A minibinder against a flavodoxin-like protein

The target was a flavodoxin-like domain-containing protein from Bacilli.

Target sequence: MNNIAVIYQSHYGTTQKYAEWIAQALDADLLNRKKVSVSDLSQYDMIIYGGGLYAGGLLGIDLVSKSKFKHLVVFTVGLADPKLMDYAEIMAKAFQNQAYQPDQVYHFRGGIDYPKLSFLHRSLMTLLKKTVEKKSDSEISAEGKAILETYGQKVDFIDKEVLIPLLTYVKEILA

Starting binder sequence: NDDKREIQRLIRAAIGLAREELSKVDDPESDEAILLRALIATLQRFLEHVTNDAASSIIDRDVDQIFRIPEAM

Computed backbone of the complex, before any changes:
């Protein structure tokens, strides 16, 4: 049997939910990024890292961006619709060394529970809404549309079916 | 104008809250501390750009950097 680790870092739990489903589907170890070091990872045939998008990057990505692994899969979780997003800059900042690129990258949509936001995150949402609310629809980025669409609400965009390509890839590689 | 002043107020409030969160982090080399410092730096540049009436393309870039908020939580 192949050893697989699914590692996550999440502020509010949506990245964790995807990581839990992936680990269950693959019979993988589920590890919290905050409780693991790079030396703990050498035993695994496959590393699957899930990071939430956060100001300027991916939470905890330095765990997997500075070493070579047998196989590395990365997924992101964000509020914006992945079909409308451009992830090129985010991924370039995360994986600057060409030798340490992931095998595959997947982008999933999370959600928001506005009442559960910290004061900081609520303050950021208010600021961001104020800056985009006067723009025309054609001027608003995918992120801005997500903010306006969900402001003040509890919305869950989590979808198990978006995992199928990731699960298929992992099963094919490790077969 | 009123929108500019409101945006400046909101940026300053966000900076204050981010500094408060940073003060609670025990390990200054942790990922959380690094990201909070990056967020504060981004907010400070945004405040400068808004204050100086920077071009909309510059403002949009600042906003995009901030919008990379987590999963969105």
């Amino acid at each position: 049997m192949n050893n697989i680790a699914v590692i996550y870092q999440s502020h509010y739990g949506t990245t964790q939910k995807y990581a839990e489903w992936i680990a269950q589907a693959l019979d993988a170890d589920l590890l919290n990024r905050k409780k693991v070091s790079v030396s703990d990872l050498s035993q695994y045939d496959m590393i699957i890292y899930g990071g939430g998008l956060y100001a300027g990057g991916l939470l905890g990505i330095d765990l997997v961006s500075k070493s070579k692994f047998k196989h590395l899969v990365v997924f992101t979780v964000g509020l914006a619709d992945p079909k409308l997003m451009d992830y090129a800059e985010i991924m370039a900042k995360a994986f600057q060394n060409q030798a340490y690129q992931p095998d595959q990258v997947y982008h999933f949509r999370g959600g928001i529970d506005y009442p559960k936001l910290s004061f900081l995150h609520r303050s950021l949402m208010t600021l961001l809404k104020k800056t985009v609310e006067k723009k025309s629809d054609s001027e608003i980025s995918a992120e801005g549309k997500a903010i306006l669409e969900t402001y003040g609400q509890k919305v869950d965009f989590i979808d198990k079916e978006v995992l199928i390509p990731l699960l298929t890839y992992v099963k094919e590689i490790l077969a | 104008n009123d929108d500019k002043r409101e945006i400046q107020r909101l940026i300053r409030a966000a900076i204050g809250l981010a500094r408060e969160e940073l003060s609670k982090v025990d390990d200054p080399e942790s990922d959380e501390a690094i990201l909070l410092r990056a967020l504060i730096a981004t907010l400070q540049r945004f405040l400068e750009h808004v204050t100086n009436d920077a071009a909309s393309s510059i403002i949009d870039r600042d906003v995009d950097q901030i919008f990379r908020i987590p999963e969105a939580m």

Every complex described here was modelled, and every binding outcome was predicted from those models rather than measured.

The first design swapped I to A at position 11, in helix 1, and D to G at position 64, in helix 3. Its predicted bond with the target was stronger than that of the starting binder. A11 kept isoleucine's contact with target L127, while G64 removed a negative charge from beside target E143. Relief of that repulsion may have helped, but the swaps were not tested apart. Both were carried into the working design.

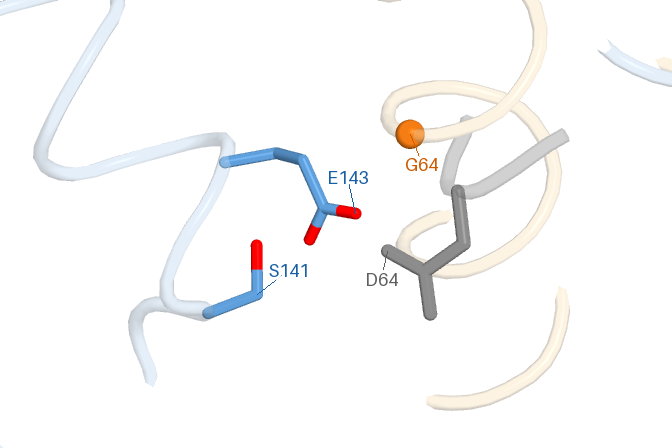
D to G at position 64 near target S141 and E143, with the old side chain gray, the new residue orange and the target's residues blue. The close-ups each come from a single predicted structure, whose polar contacts are dashed; a bond that most other predictions lack is treated as absent in the text.

The next design swapped E to Q at position 6 and A to R at position 18, both in helix 1. Next to the working design, it was predicted to bind far worse. E6 had rested against target K130 and A18 against target L120, but the variant could not be placed reliably. A long, charged arginine may have suited the leucine poorly, although the glutamine could also have contributed.

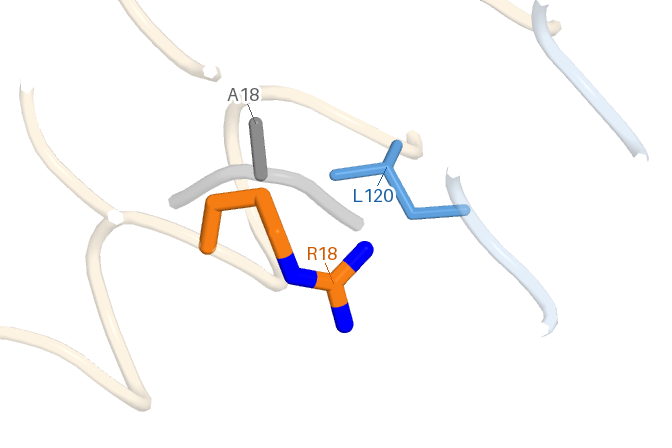
A to R at position 18, with target L120.

Swapping L to S at position 10 sharply reduced predicted engagement relative to the working design. From helix 1, the leucine had touched target T126, L127 and K130. No dependable complex emerged with serine, which was probably too small and polar to cover that surface.

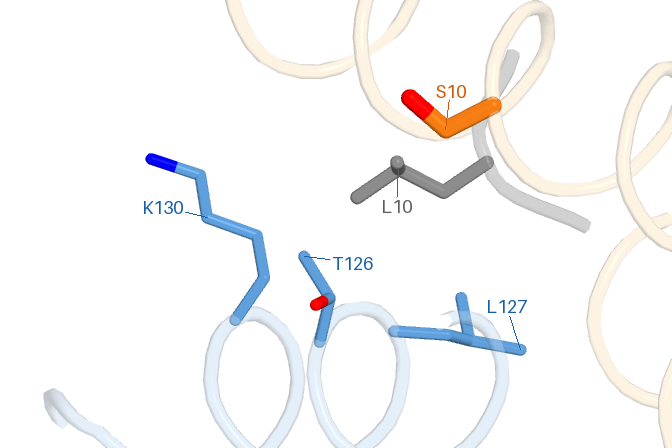
L to S at position 10, overlaid on the earlier pose, with target T126, L127 and K130.

After a swap of Q to W at position 65, in helix 3, computed affinity stood below that of the working design. Tryptophan kept glutamine's contact with target A55 and reached target G56, but the binder shifted. Its D31 and L35 left target L59, and D31 lost a hydrogen bond to target Q9 while approaching the like charge of target D62. Accommodating the bulky ring apparently cost more along helix 2 than it gained locally.

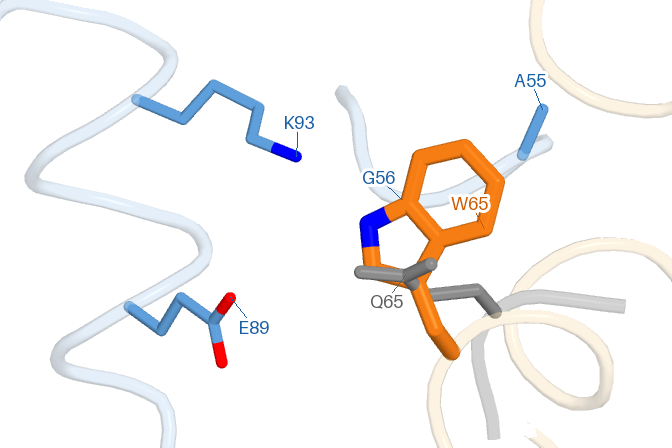
Q to W at position 65, with target A55, G56, E89 and K93.

With G to L at position 64, the modelled bond was weaker than in the working design. Glycine had grazed target E143, and leucine only brushed that residue and target S141. The binder shifted, gaining contacts through E71 and A72 but losing those with target Q9 and L59. A large nonpolar side chain seemed to find little to cover here while disturbing the fit elsewhere.

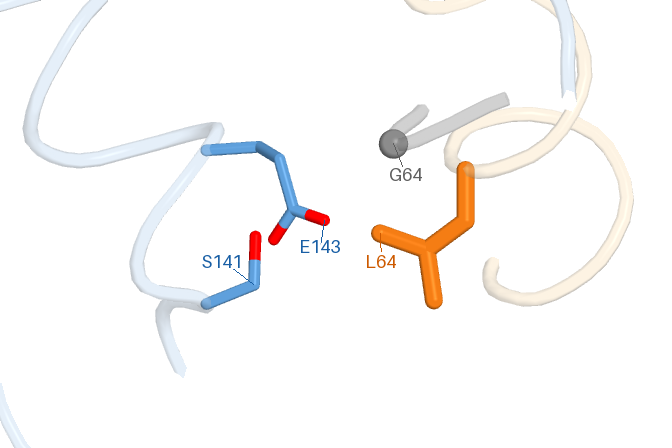
G to L at position 64, with target S141 and E143.

A design with P to K at position 70, in helix 3, was predicted to bind better than the working design. Lysine retained proline's contacts with target H121 and L124 and added target M125. Binder I34 also met target Y54, although some contacts elsewhere lapsed, including the hydrogen bond to target Q9. Lysine's long hydrocarbon stem probably suited this largely nonpolar patch, and removing proline may have eased the helix. The swap was kept.

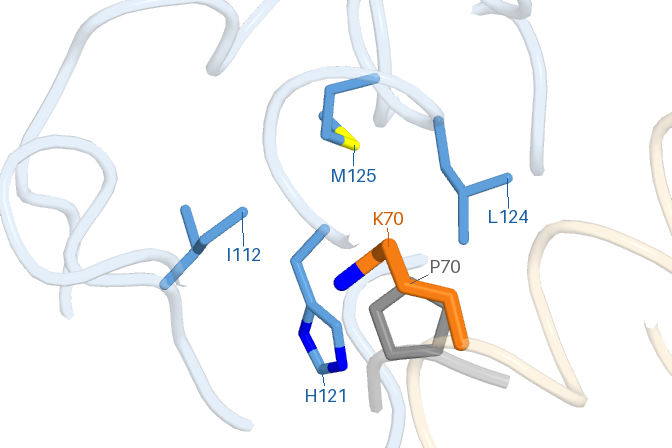
P to K at position 70, with target I112, H121, L124 and M125.

Swapping F to L at position 67, also in helix 3, improved predicted engagement over the working design. Both side chains lay against target L79, M125, L128, E143 and I147, so the contacts alone did not explain the gain. The smaller, branched leucine may have fitted this mostly hydrophobic site more comfortably than a flat ring. It joined the working design.

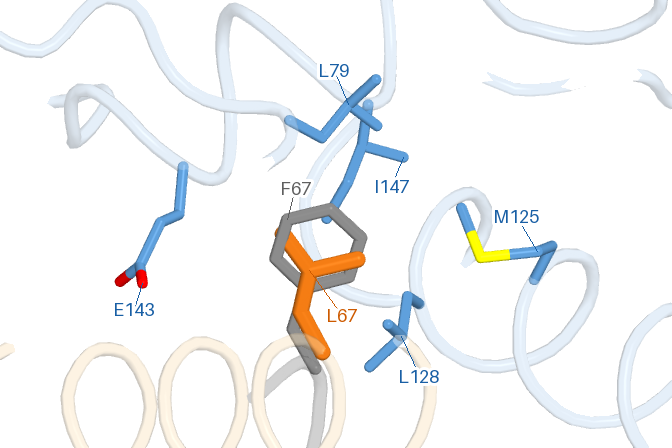
F to L at position 67, with target L79, M125, L128, E143 and I147.

After A to G at position 72, expected affinity stood far below that of the working design. The alanine, at the end of helix 3, had sat against target G52, and the variant had no convincing placement. Losing the methyl group may have removed a close contact, loosened the end of the helix, or both.

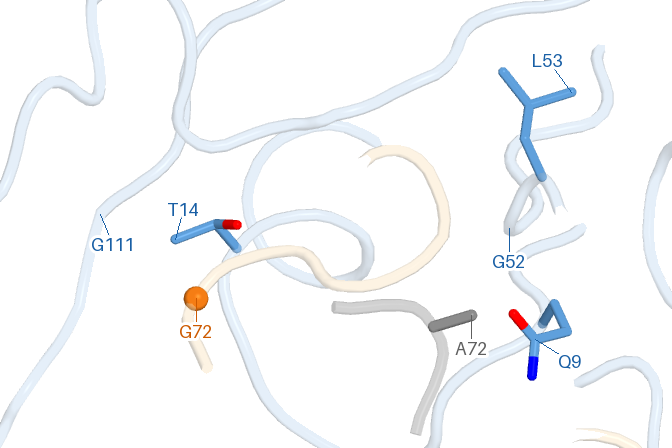
A to G at position 72, overlaid on the earlier pose, with target Q9, T14, G52, L53 and G111.

Another design paired D to E at position 3, in helix 1, with K to R at position 70. Its predicted bond was about as strong as in the working design, which stayed unchanged. D3 had formed salt bridges with target K130 and K134, whereas E3 kept only the latter. R70 preserved lysine's contacts and added a hydrogen bond to target H121. This design alone could not distinguish two neutral swaps from two that cancelled.

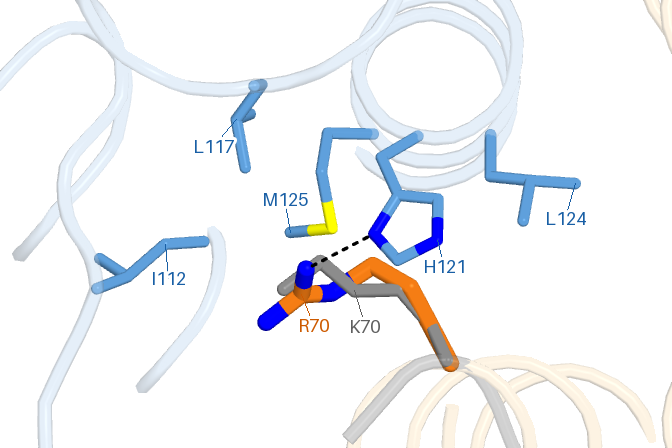
K to R at position 70, with target I112, L117, H121, L124 and M125.

A design combining S to E at position 56 with E to I at position 71, both in helix 3, was predicted to bind about as well as the working design. At position 56, a hydrogen bond to target K135 became a salt bridge. E71 had lain against target G78 and L79 and hydrogen-bonded to the latter's backbone, whereas isoleucine only skimmed that stretch. A gain may have offset a loss, and neither swap was kept.

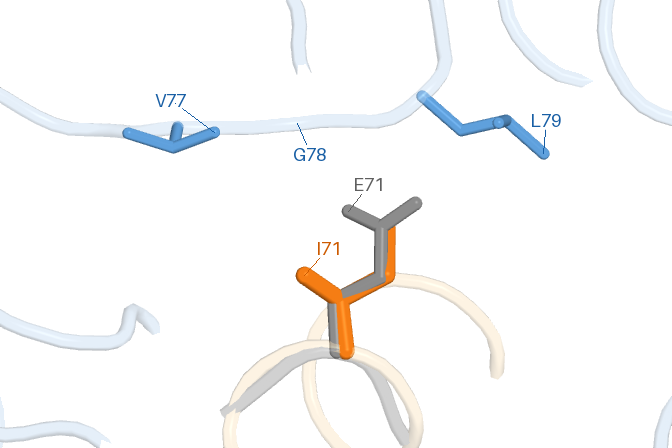
E to I at position 71, with target V77, G78 and L79.

Swapping D to N at position 60, in helix 3, left modelled engagement comparable to that of the working design. The salt bridge to target K135 became a hydrogen bond, and asparagine also bonded to the backbone of target E139 and touched target S141. Neutral polar contacts appeared able to stand in for the charge pair. The working design retained D60.

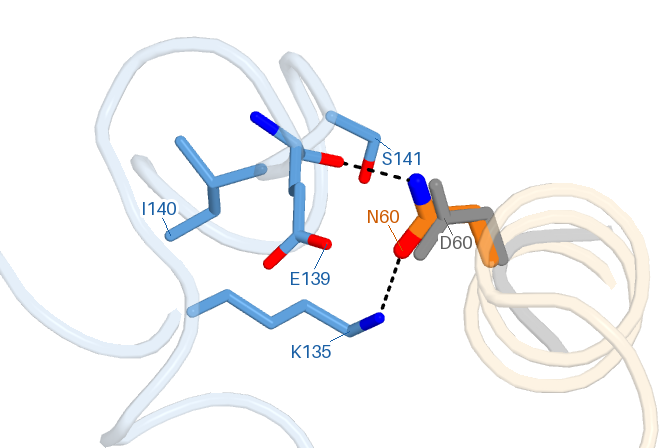
D to N at position 60, with target K135, E139, I140 and S141.

After R to Q at position 68, in helix 3, computed affinity stood roughly level with that of the working design. Arginine had touched target L53 and I90 and formed a salt bridge with target E143, while glutamine met target Y54 instead. Binder Q65 gained a contact with target A55, but helix 2 lost several, including a salt bridge to target R33. The contacts did not explain why these losses cost so little. The swap was not adopted.

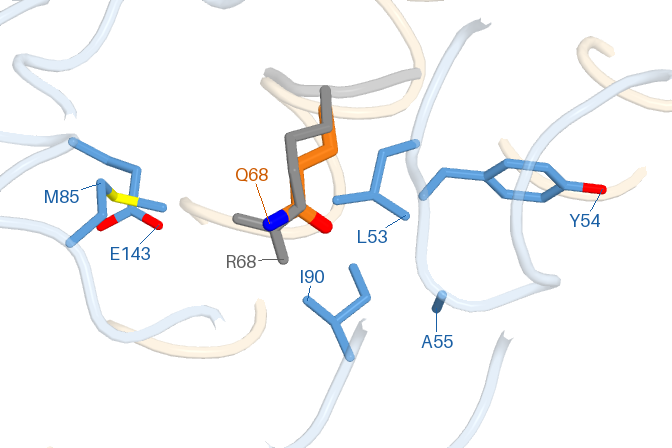
R to Q at position 68, with target L53, Y54, I90 and E143.

With I to S at position 66, the predicted bond was far weaker than in the working design. Isoleucine had pressed from helix 3 against target L128, and the serine variant yielded no trustworthy complex. As at binder position 10, a small hydroxyl-bearing side chain seemed a poor substitute for hydrocarbon facing a target leucine.

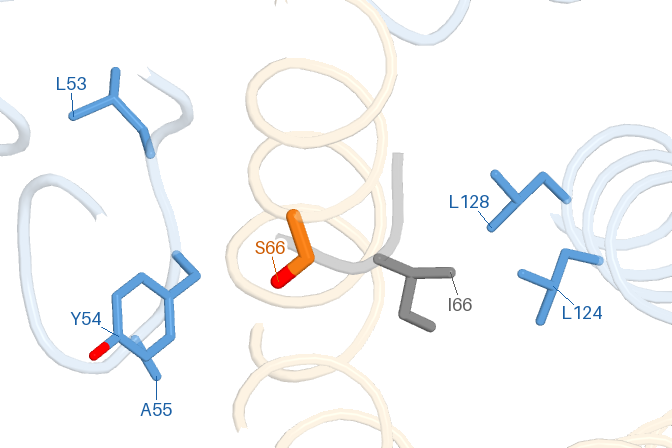
I to S at position 66, overlaid on the earlier pose, with target L53, Y54, A55, L124 and L128.

A design carrying only D to E at position 3 was expected to bind about as well as the working design. Again the salt bridge to target K134 survived and the one to target K130 was lost. The swap was not kept, but its neutrality suggested that arginine at binder position 70 had also been roughly neutral.

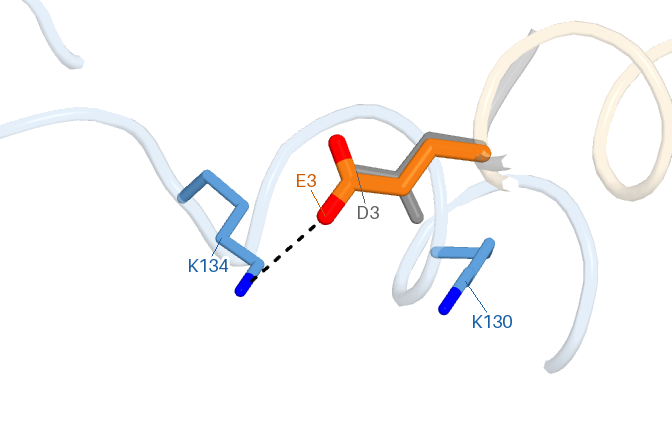
D to E at position 3, with target K130 and K134.

Swapping D to A at position 3 gave predicted engagement similar to that of the working design. Alanine lost both salt bridges and made only glancing contact with target K130. Those charge pairs probably contributed little, as is common where water competes for charged groups. D3 stayed in place.

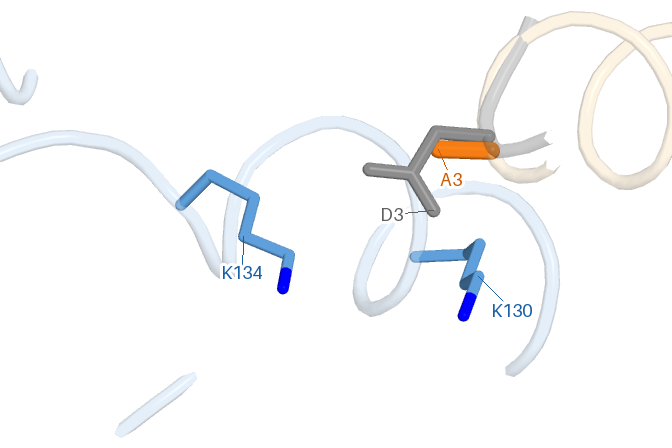
D to A at position 3, with target K130 and K134.

After F to R at position 46, in helix 2, predicted affinity stood far below that of the working design. The phenyl ring had covered target L127 and T131, and with arginine the binder could not be positioned with any certainty. Putting a charge into this largely nonpolar contact was the likely cause.

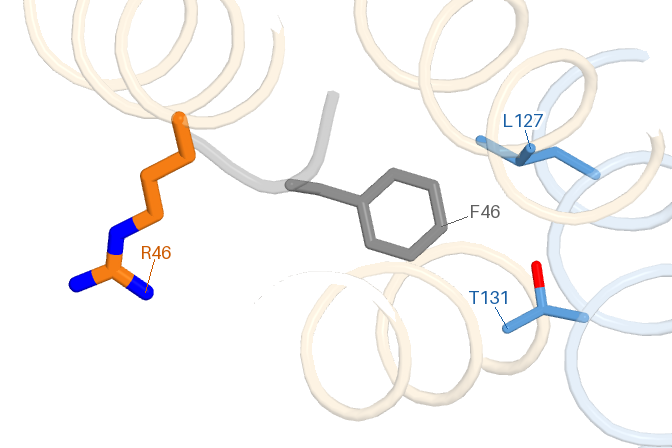
F to R at position 46, overlaid on the earlier pose, with target L127 and T131.

The best design overall carried I to A at position 11, D to G at position 64, F to L at position 67 and P to K at position 70. It was predicted to bind far better than the starting binder, and its interface was modelled with confidence.

Final binder sequence: NDDKREIQRLARAAIGLAREELSKVDDPESDEAILLRALIATLQRFLEHVTNDAASSIIDRDVGQILRIKEAM

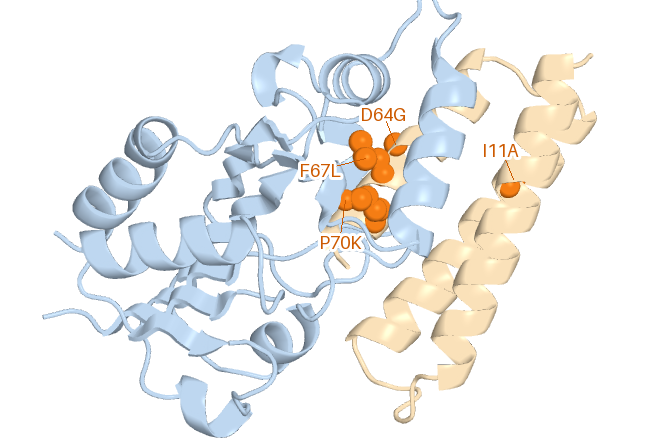
The final complex, with the target pale blue, the binder pale orange and the side chains that differ from the start as orange spheres.

Taken together, the predictions favored a binder that laid nonpolar side chains along the target helix bearing L124, M125, L127, L128 and T131. Binder L10, F46 and I66 appeared to carry this interface from all three helices. Beside them, leucine was preferred to phenylalanine at position 67, and a long-stemmed lysine, or probably arginine, to proline at position 70. Small residues mattered too: alanine was favored over glycine at position 72, and glycine over leucine at position 64. The salt bridges from binder positions 3, 60 and 68 could each be given up with little predicted change.

The predictions argued against serine at binder positions 10 and 66, arginine at position 46, and added bulk at positions 64 and 65, which shifted the binder and drew helix 2 away from target L59. Less certainly, because the evidence came from paired swaps, they also disfavored an acidic residue at position 64 beside target E143 and an arginine at position 18 facing target L120.